# Changing an antibody Fv against a RelE/ParE family toxin

The target is a type II toxin-antitoxin system RelE/ParE family toxin.

Target sequence: MRIEFAAAAERELDEVVSYFEARRPGLGLAFAAEVASAVARIEQYPNARQSLSGGTRRCLLRKFEYGLVYQVRGDVATVYAVMHLRRRPTYWRSRLDTK

Starting binder sequence: VH: QVQLQQSGAELVKPGASVKLSCKASGYDLIFSSFYWVKQRPGQGLEWIGEIDDLDDKTNFNEKFKSKATLTVDKSSSTAYMQLSSLTSEDSAVYYCTRYNGYYYWGQGTLVTVSA VL: DIQMTQSPASLSVSVGETVTITCRASENIENLLAWYQQKQGKSPQLLVYAADKLKDGVPSRFSGSGSGTQYSLKINSLQSEDFGSYYCQHFFDDPLTFGGGTKLEIK

Every structure and outcome here comes from computing and comparing predicted complexes, and none is measured.

## Design 1: H:S32T

The H:S32T variant's predicted affinity for the target decreases. (H: and L: mark the binder's heavy and light chains, each numbered sequentially; target residues have no prefix.) Serine and threonine both just graze Arg87, but nearby H:Leu29 loses its contacts with His84, Arg86 and Arg87. The added methyl group may shift CDR-H1. The starting design remains the running best.

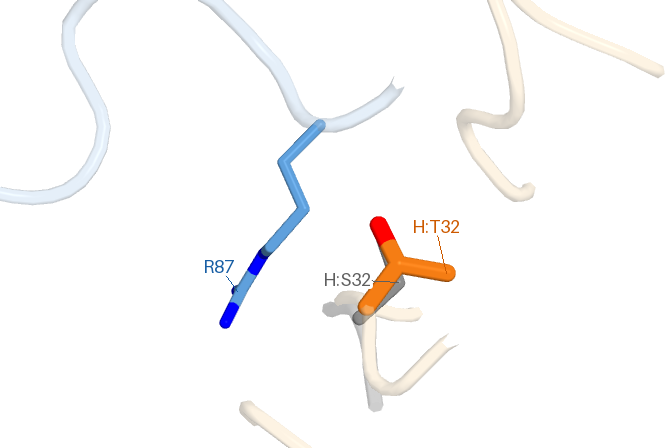
H:S32T beside Arg87, with the old side chain in gray, the new one in orange and the target in blue. These views use one predicted model apiece and draw its polar contacts as dashes; the text counts only contacts that most of the models share.

## Design 2: H:L29K + H:I30N + H:D52S

Owing to these changes, the modelled complex weakens sharply. Beforehand, H:Leu29 rests against His84, Arg86 and Arg87, H:Ile30 meets Tyr19, and H:Asp52 forms a salt bridge with Arg87. The variant cannot be placed reliably, so its contacts are unknown. Removing an acid and adding a lysine near arginines is plausibly unfavorable.

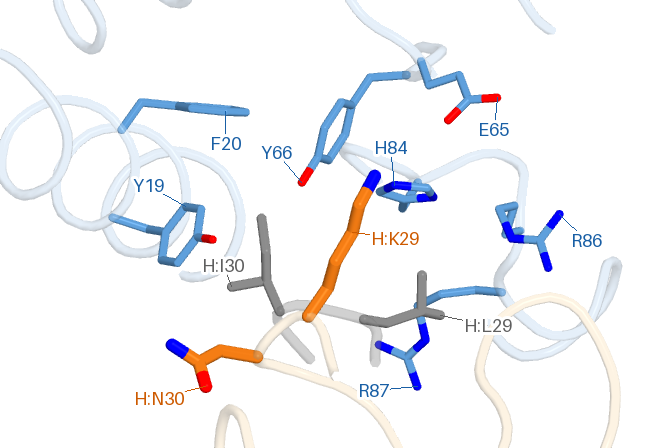
H:L29K + H:I30N laid onto the earlier pose, near Tyr19, His84, Arg86 and Arg87.

## Design 3: H:S33E

With H:S33E in place, the binder is predicted to outperform the running best. The short serine in CDR-H1 hardly reaches Arg87, whereas glutamate forms salt bridges with both Arg87 and Arg88. Its length and negative charge appear to suit this basic loop, and the change is carried forward.

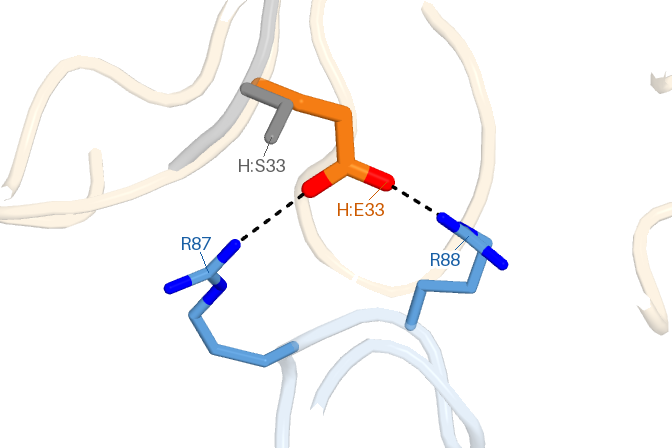
H:S33E with Arg87 and Arg88.

## Design 4: H:N100D

The H:N100D variant's computed affinity falls. In CDR-H3, H:Asn100 holds Arg86 through backbone and side-chain hydrogen bonds. The aspartate only brushes that arginine, and H:Tyr99 also loses touch with it. New salt bridges elsewhere apparently do not compensate, and the asparagine stays.

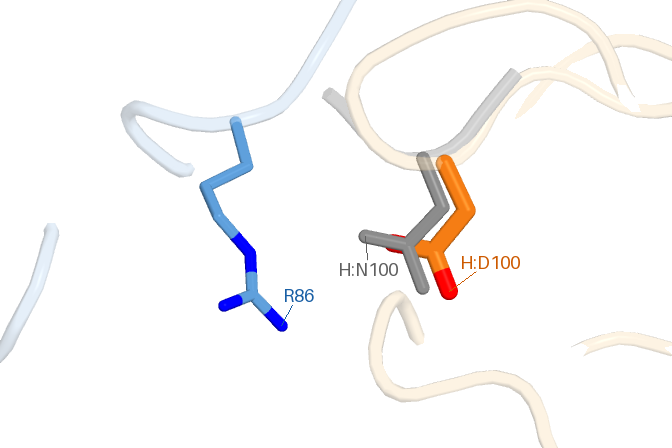
H:N100D beside Arg86.

## Design 5: H:N100D + L:F92Y + L:D94P

Owing to this combination, the predicted complex strengthens, and all three changes are kept. This time H:Asp100 forms a salt bridge with Arg86. In CDR-L3, L:Tyr92 retains the phenylalanine's contacts with Thr90 and Arg93, adding a hydrogen bond to Arg93 and a backbone one to Arg88. L:Pro94 gives up the aspartate's salt bridge with Arg88.

Since H:N100D alone is unfavorable, the light-chain pair seems to make the difference, though their shares cannot be separated.

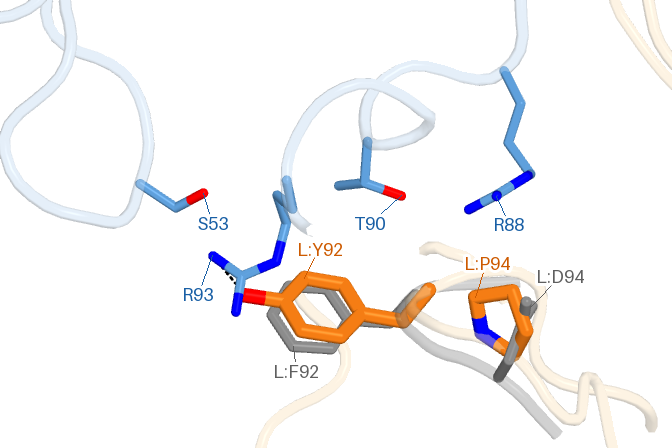
L:F92Y + L:D94P with Ser53, Arg88, Thr90 and Arg93.

## Design 6: H:S32L + H:L54F + L:P94I

With these changes, the binder is expected to fall far behind the running best. H:Phe54 adds Val16 to the leucine's contacts with Glu12 and Glu15, but H:Phe31 leaves Glu15 and Val16, so the two rings may compete for this helix. H:Leu32 and L:Ile94 lose their predecessors' faint contacts with Arg87 and Arg88, respectively.

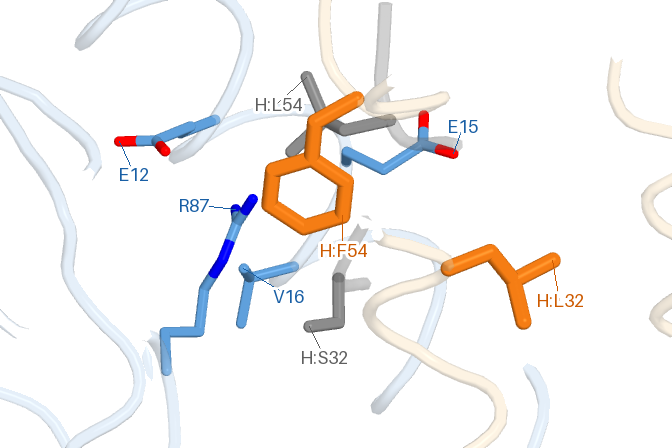
H:L54F + H:S32L with Glu12, Glu15, Val16 and Arg87.

## Design 7: H:D55R + L:E30A

This variant's predicted affinity drops steeply. The direct contacts explain little: H:55 skims Arg11 either way, and L:30 loses only a faint contact with Ser53. Elsewhere, the bridge from H:Glu33 to Arg88 disappears. Both changes make the binder more positive, which may be costly against an arginine-rich site.

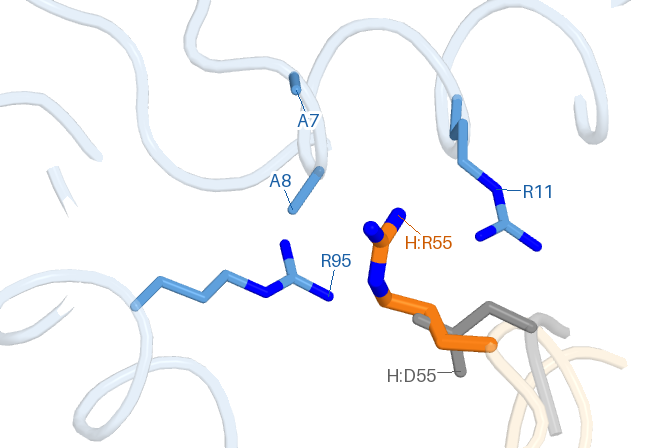
H:D55R with Ala7, Ala8, Arg11 and Arg95.

## Design 8: H:F31K + L:E30Q

After these changes, the modelled complex holds about as well as before. H:Lys31 abandons the phenylalanine's contacts with Glu15 and Val16, while L:Gln30 stays at the fringe of Ser53. H:Ile30 moves from Tyr19 to His84 and Arg86, and H:Asp28 gains a backbone hydrogen bond to Arg86, perhaps offsetting the loss. Neither change is kept.

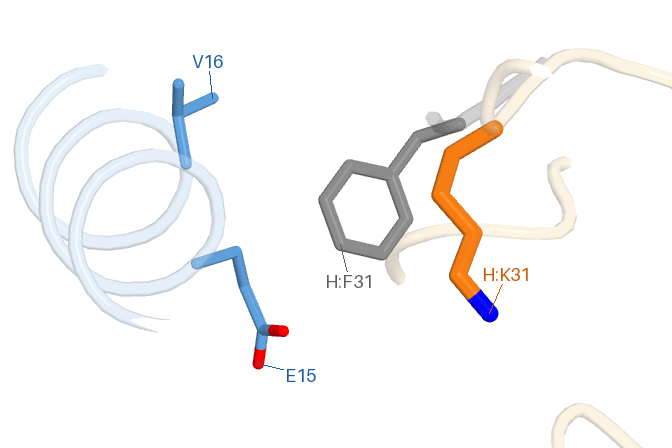
H:F31K with Glu15 and Val16.

## Design 9: H:L29H + H:D52L + L:D93F

With this set in place, the binder is predicted to underperform the running best by a wide margin. Hydrophobic residues replace two salt-bridging acids: H:Asp52, paired with Arg87, and L:Asp93, paired with Arg93. H:His29 keeps the leucine's contact with His84 but loses Arg86. The missing charge pairs are a likely cause, though neither is tested alone.

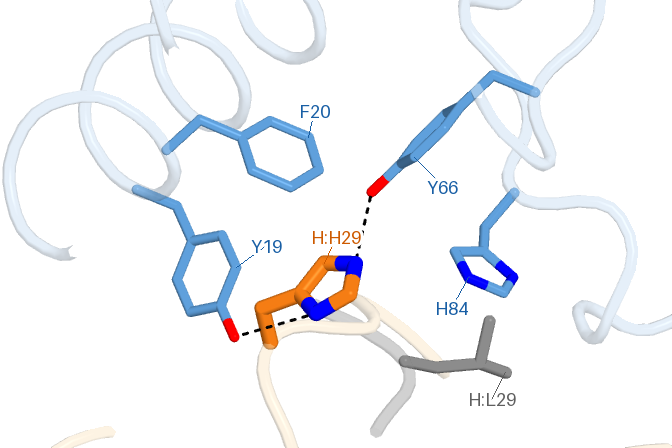
H:L29H near Tyr19, Phe20, Tyr66 and His84, with the old binder laid onto the new pose.

## Design 10: H:Y103F + L:D93S

This variant's predicted affinity increases, and both changes are carried forward. Their own contacts do not explain the gain: H:Phe103 loses a marginal contact with Arg88, and L:Ser93 gives up the salt bridge with Arg93.

CDR-H1 also rearranges, bringing H:Ile30 against His84 and Arg86 and giving H:Asp28 a backbone hydrogen bond to Arg86. The same shift accompanies no net gain in design 8, so its role is uncertain.

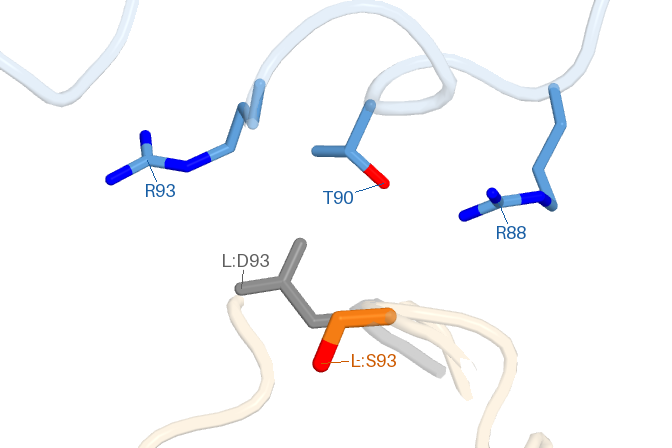
L:D93S with Arg88, Thr90 and Arg93.

## Design 11: H:F31Y + H:D52E + L:F91T

Owing to these changes, the computed complex weakens. H:Tyr31 trades contact with Tyr19 for a backbone hydrogen bond to Arg87, and H:Glu52 bridges to Arg95 as well as Arg87. L:Thr91 keeps the backbone bond to Arg88 but lacks the ring that covers Arg88 and Pro89. Lost packing may outweigh the added polar contacts.

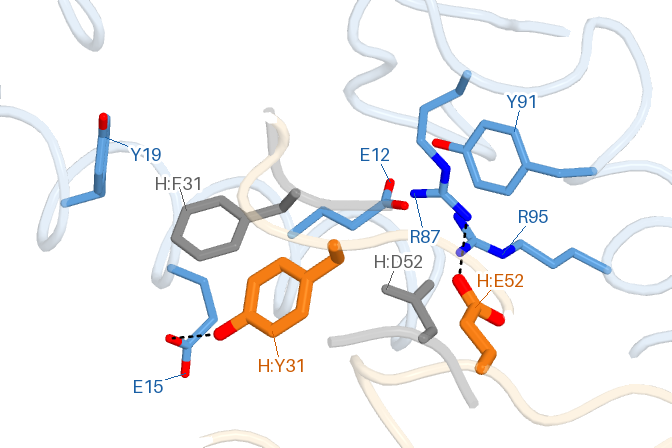
H:F31Y + H:D52E with Glu12, Tyr19, Arg87 and Arg95.

## Design 12: H:I30E

With H:I30E in place, the binder roughly matches the running best in predicted affinity. The isoleucine lies against His84, Arg86 and Arg87, whereas glutamate turns to Tyr19 and hydrogen-bonds to Tyr66. H:Leu29 takes over the vacated patch, suggesting that either hydrophobic neighbor can cover it. The change is not kept.

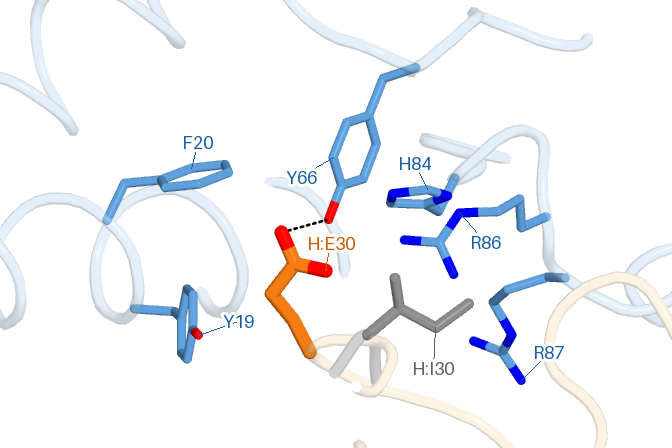
H:I30E with Tyr19, Tyr66, His84, Arg86 and Arg87.

## Design 13: H:D52R + L:F91I

This variant's modelled affinity decreases greatly. H:Arg52 replaces the salt bridge to Arg87 with a positive charge close to Arg87 and Arg95. L:Ile91 still engages Arg88 but misses Pro89. Charge repulsion and reduced packing may both contribute.

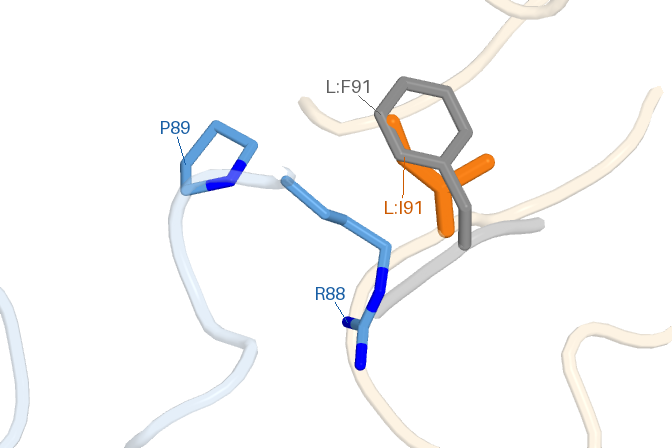
L:F91I with Arg88 and Pro89.

## Design 14: H:F31W + H:Y35F + L:L96A

Owing to this set, the predicted complex weakens markedly. H:Phe35 lacks the hydroxyl that hydrogen-bonds to Arg88, and L:Ala96 no longer reaches that arginine as leucine does. The ring at H:31 moves from Tyr19 to Glu15 and Val16. Stripping support from Arg88 on both chains is a plausible cause.

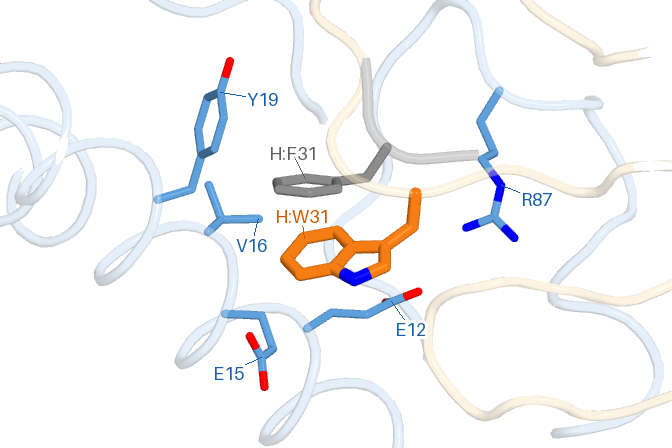
H:F31W with Glu15, Val16 and Tyr19.

## Design 15: H:D28R + H:I30V + H:Y35W

With these changes, the binder is expected to trail the running best. H:Arg28 loses the backbone hydrogen bond to Arg86, and H:Trp35 loses the tyrosine's bond to Arg88. H:Val30 shifts to Tyr19, leaving His84 and Arg87 to H:Leu29. H:Glu33 regains its bridge with Arg88, apparently too little to make up for the lost bonds.

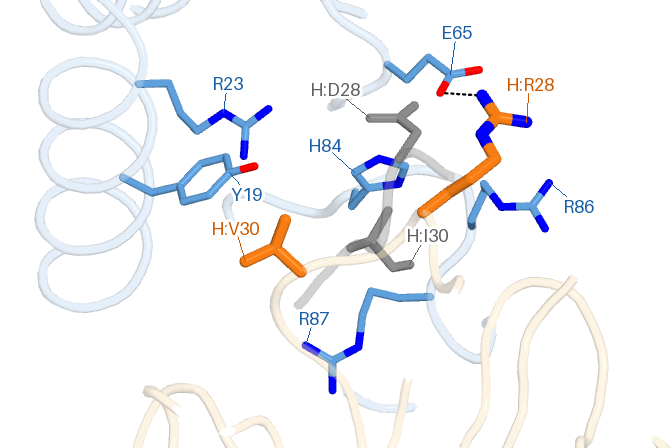
H:I30V + H:D28R with Tyr19, His84, Arg86 and Arg87.

## Design 16: H:Y99I

The H:Y99I variant's computed affinity falls sharply. The CDR-H3 tyrosine stretches across Arg86, Arg87, Arg88 and Pro89, while isoleucine reaches only Arg88. An aromatic ring offers a broad face to arginine and proline side chains, and this lone change suggests that a smaller, branched residue cannot replace it.

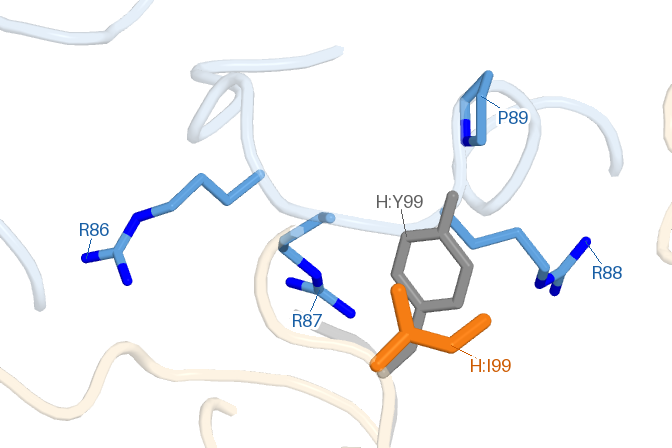
H:Y99I with Arg86, Arg87, Arg88 and Pro89.

## Design 17: H:D52N + L:L32F + L:S93T

Owing to these changes, the modelled complex becomes much weaker. H:Asn52 is about the size of aspartate but neutral, and the salt bridge with Arg87 vanishes. L:Phe32 meets Pro89 and Thr90 as leucine does, and L:Thr93 loses only a faint contact with Arg88. The lost charge is a likely, though unisolated, cause.

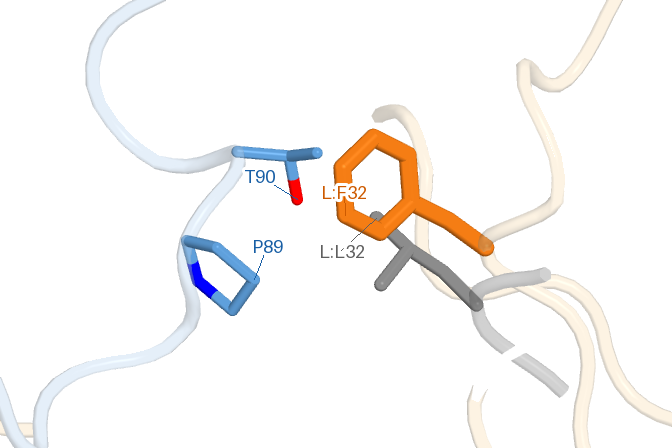
L:L32F with Pro89 and Thr90.

## Design 18: H:D100E + L:L96D

With this pair in place, the binder is predicted to underperform the running best. H:Glu100 preserves the salt bridge with Arg86, while L:Asp96 swaps nonpolar contact with Arg88 for a salt bridge. H:Asp28 and H:Ile30 both lose hold of Arg86. Burying an acid in the leucine's place may cost more than the new pairing returns, although the longer side chain at H:100 could also matter.

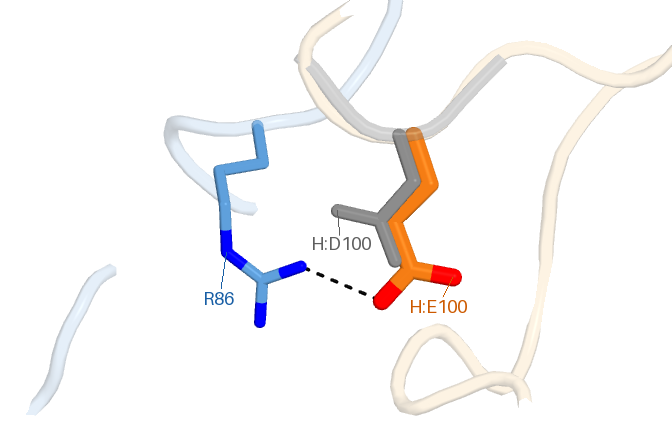
H:D100E beside Arg86.

## The overall best: H:S33E + H:N100D + H:Y103F + L:F92Y + L:D93S + L:D94P

Design 10, which inherits the changes of designs 3 and 5, is the overall best. It is predicted to bind far better than the start, and its interface is modelled with confidence.

Final binder sequence: VH: QVQLQQSGAELVKPGASVKLSCKASGYDLIFSEFYWVKQRPGQGLEWIGEIDDLDDKTNFNEKFKSKATLTVDKSSSTAYMQLSSLTSEDSAVYYCTRYDGYFYWGQGTLVTVSA VL: DIQMTQSPASLSVSVGETVTITCRASENIENLLAWYQQKQGKSPQLLVYAADKLKDGVPSRFSGSGSGTQYSLKINSLQSEDFGSYYCQHFYSPPLTFGGGTKLEIK

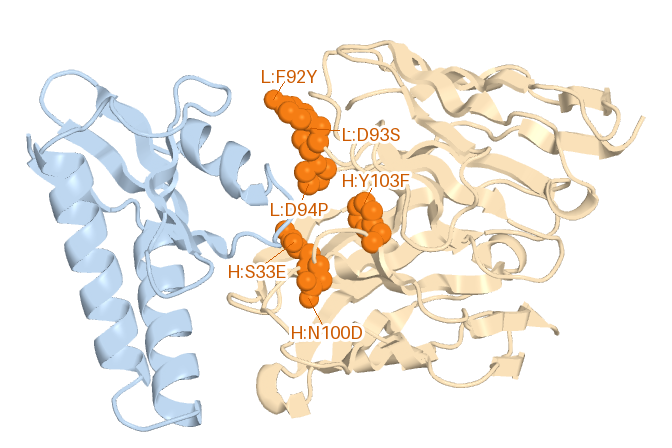
The whole final complex, with the target in pale blue, the binder in pale orange and side chains that differ from the start as orange spheres.

## What this target wants from a binder

The predictions favor acids facing the target's arginine-rich loop: H:Glu33 and H:Asp52 for Arg87, and H:Asp100 for Arg86. H:S33E is the only change to help on its own, while H:N100D is favored only alongside L:F92Y + L:D94P. Every design lacking an acid at H:52 fares far worse, although each carries other changes.

They also favor broad packing around those charges. H:Tyr99, spanning Arg86 to Pro89, has the clearest support. L:Phe91, L:Leu96 and the hydroxyl of H:Tyr35 surround Arg88, L:Leu32 covers Pro89 and Thr90, and L:Tyr92 extends the interface to Arg93. H:Gly101 binds the backbone of Arg86, and H:Leu54 rests on the helix bearing Glu12, Glu15 and Val16. H:30 and H:31 appear more tolerant, each accepting a charged residue in one design.

The predictions argue against adding positive charge at H:52 or H:55, enlarging H:Ser32, or removing the rings at H:99 and L:91. Designs that gain a salt bridge while giving up packing on Arg88 also fare worse, so the favored binder complements the target's charge and keeps its aromatic and leucine contacts.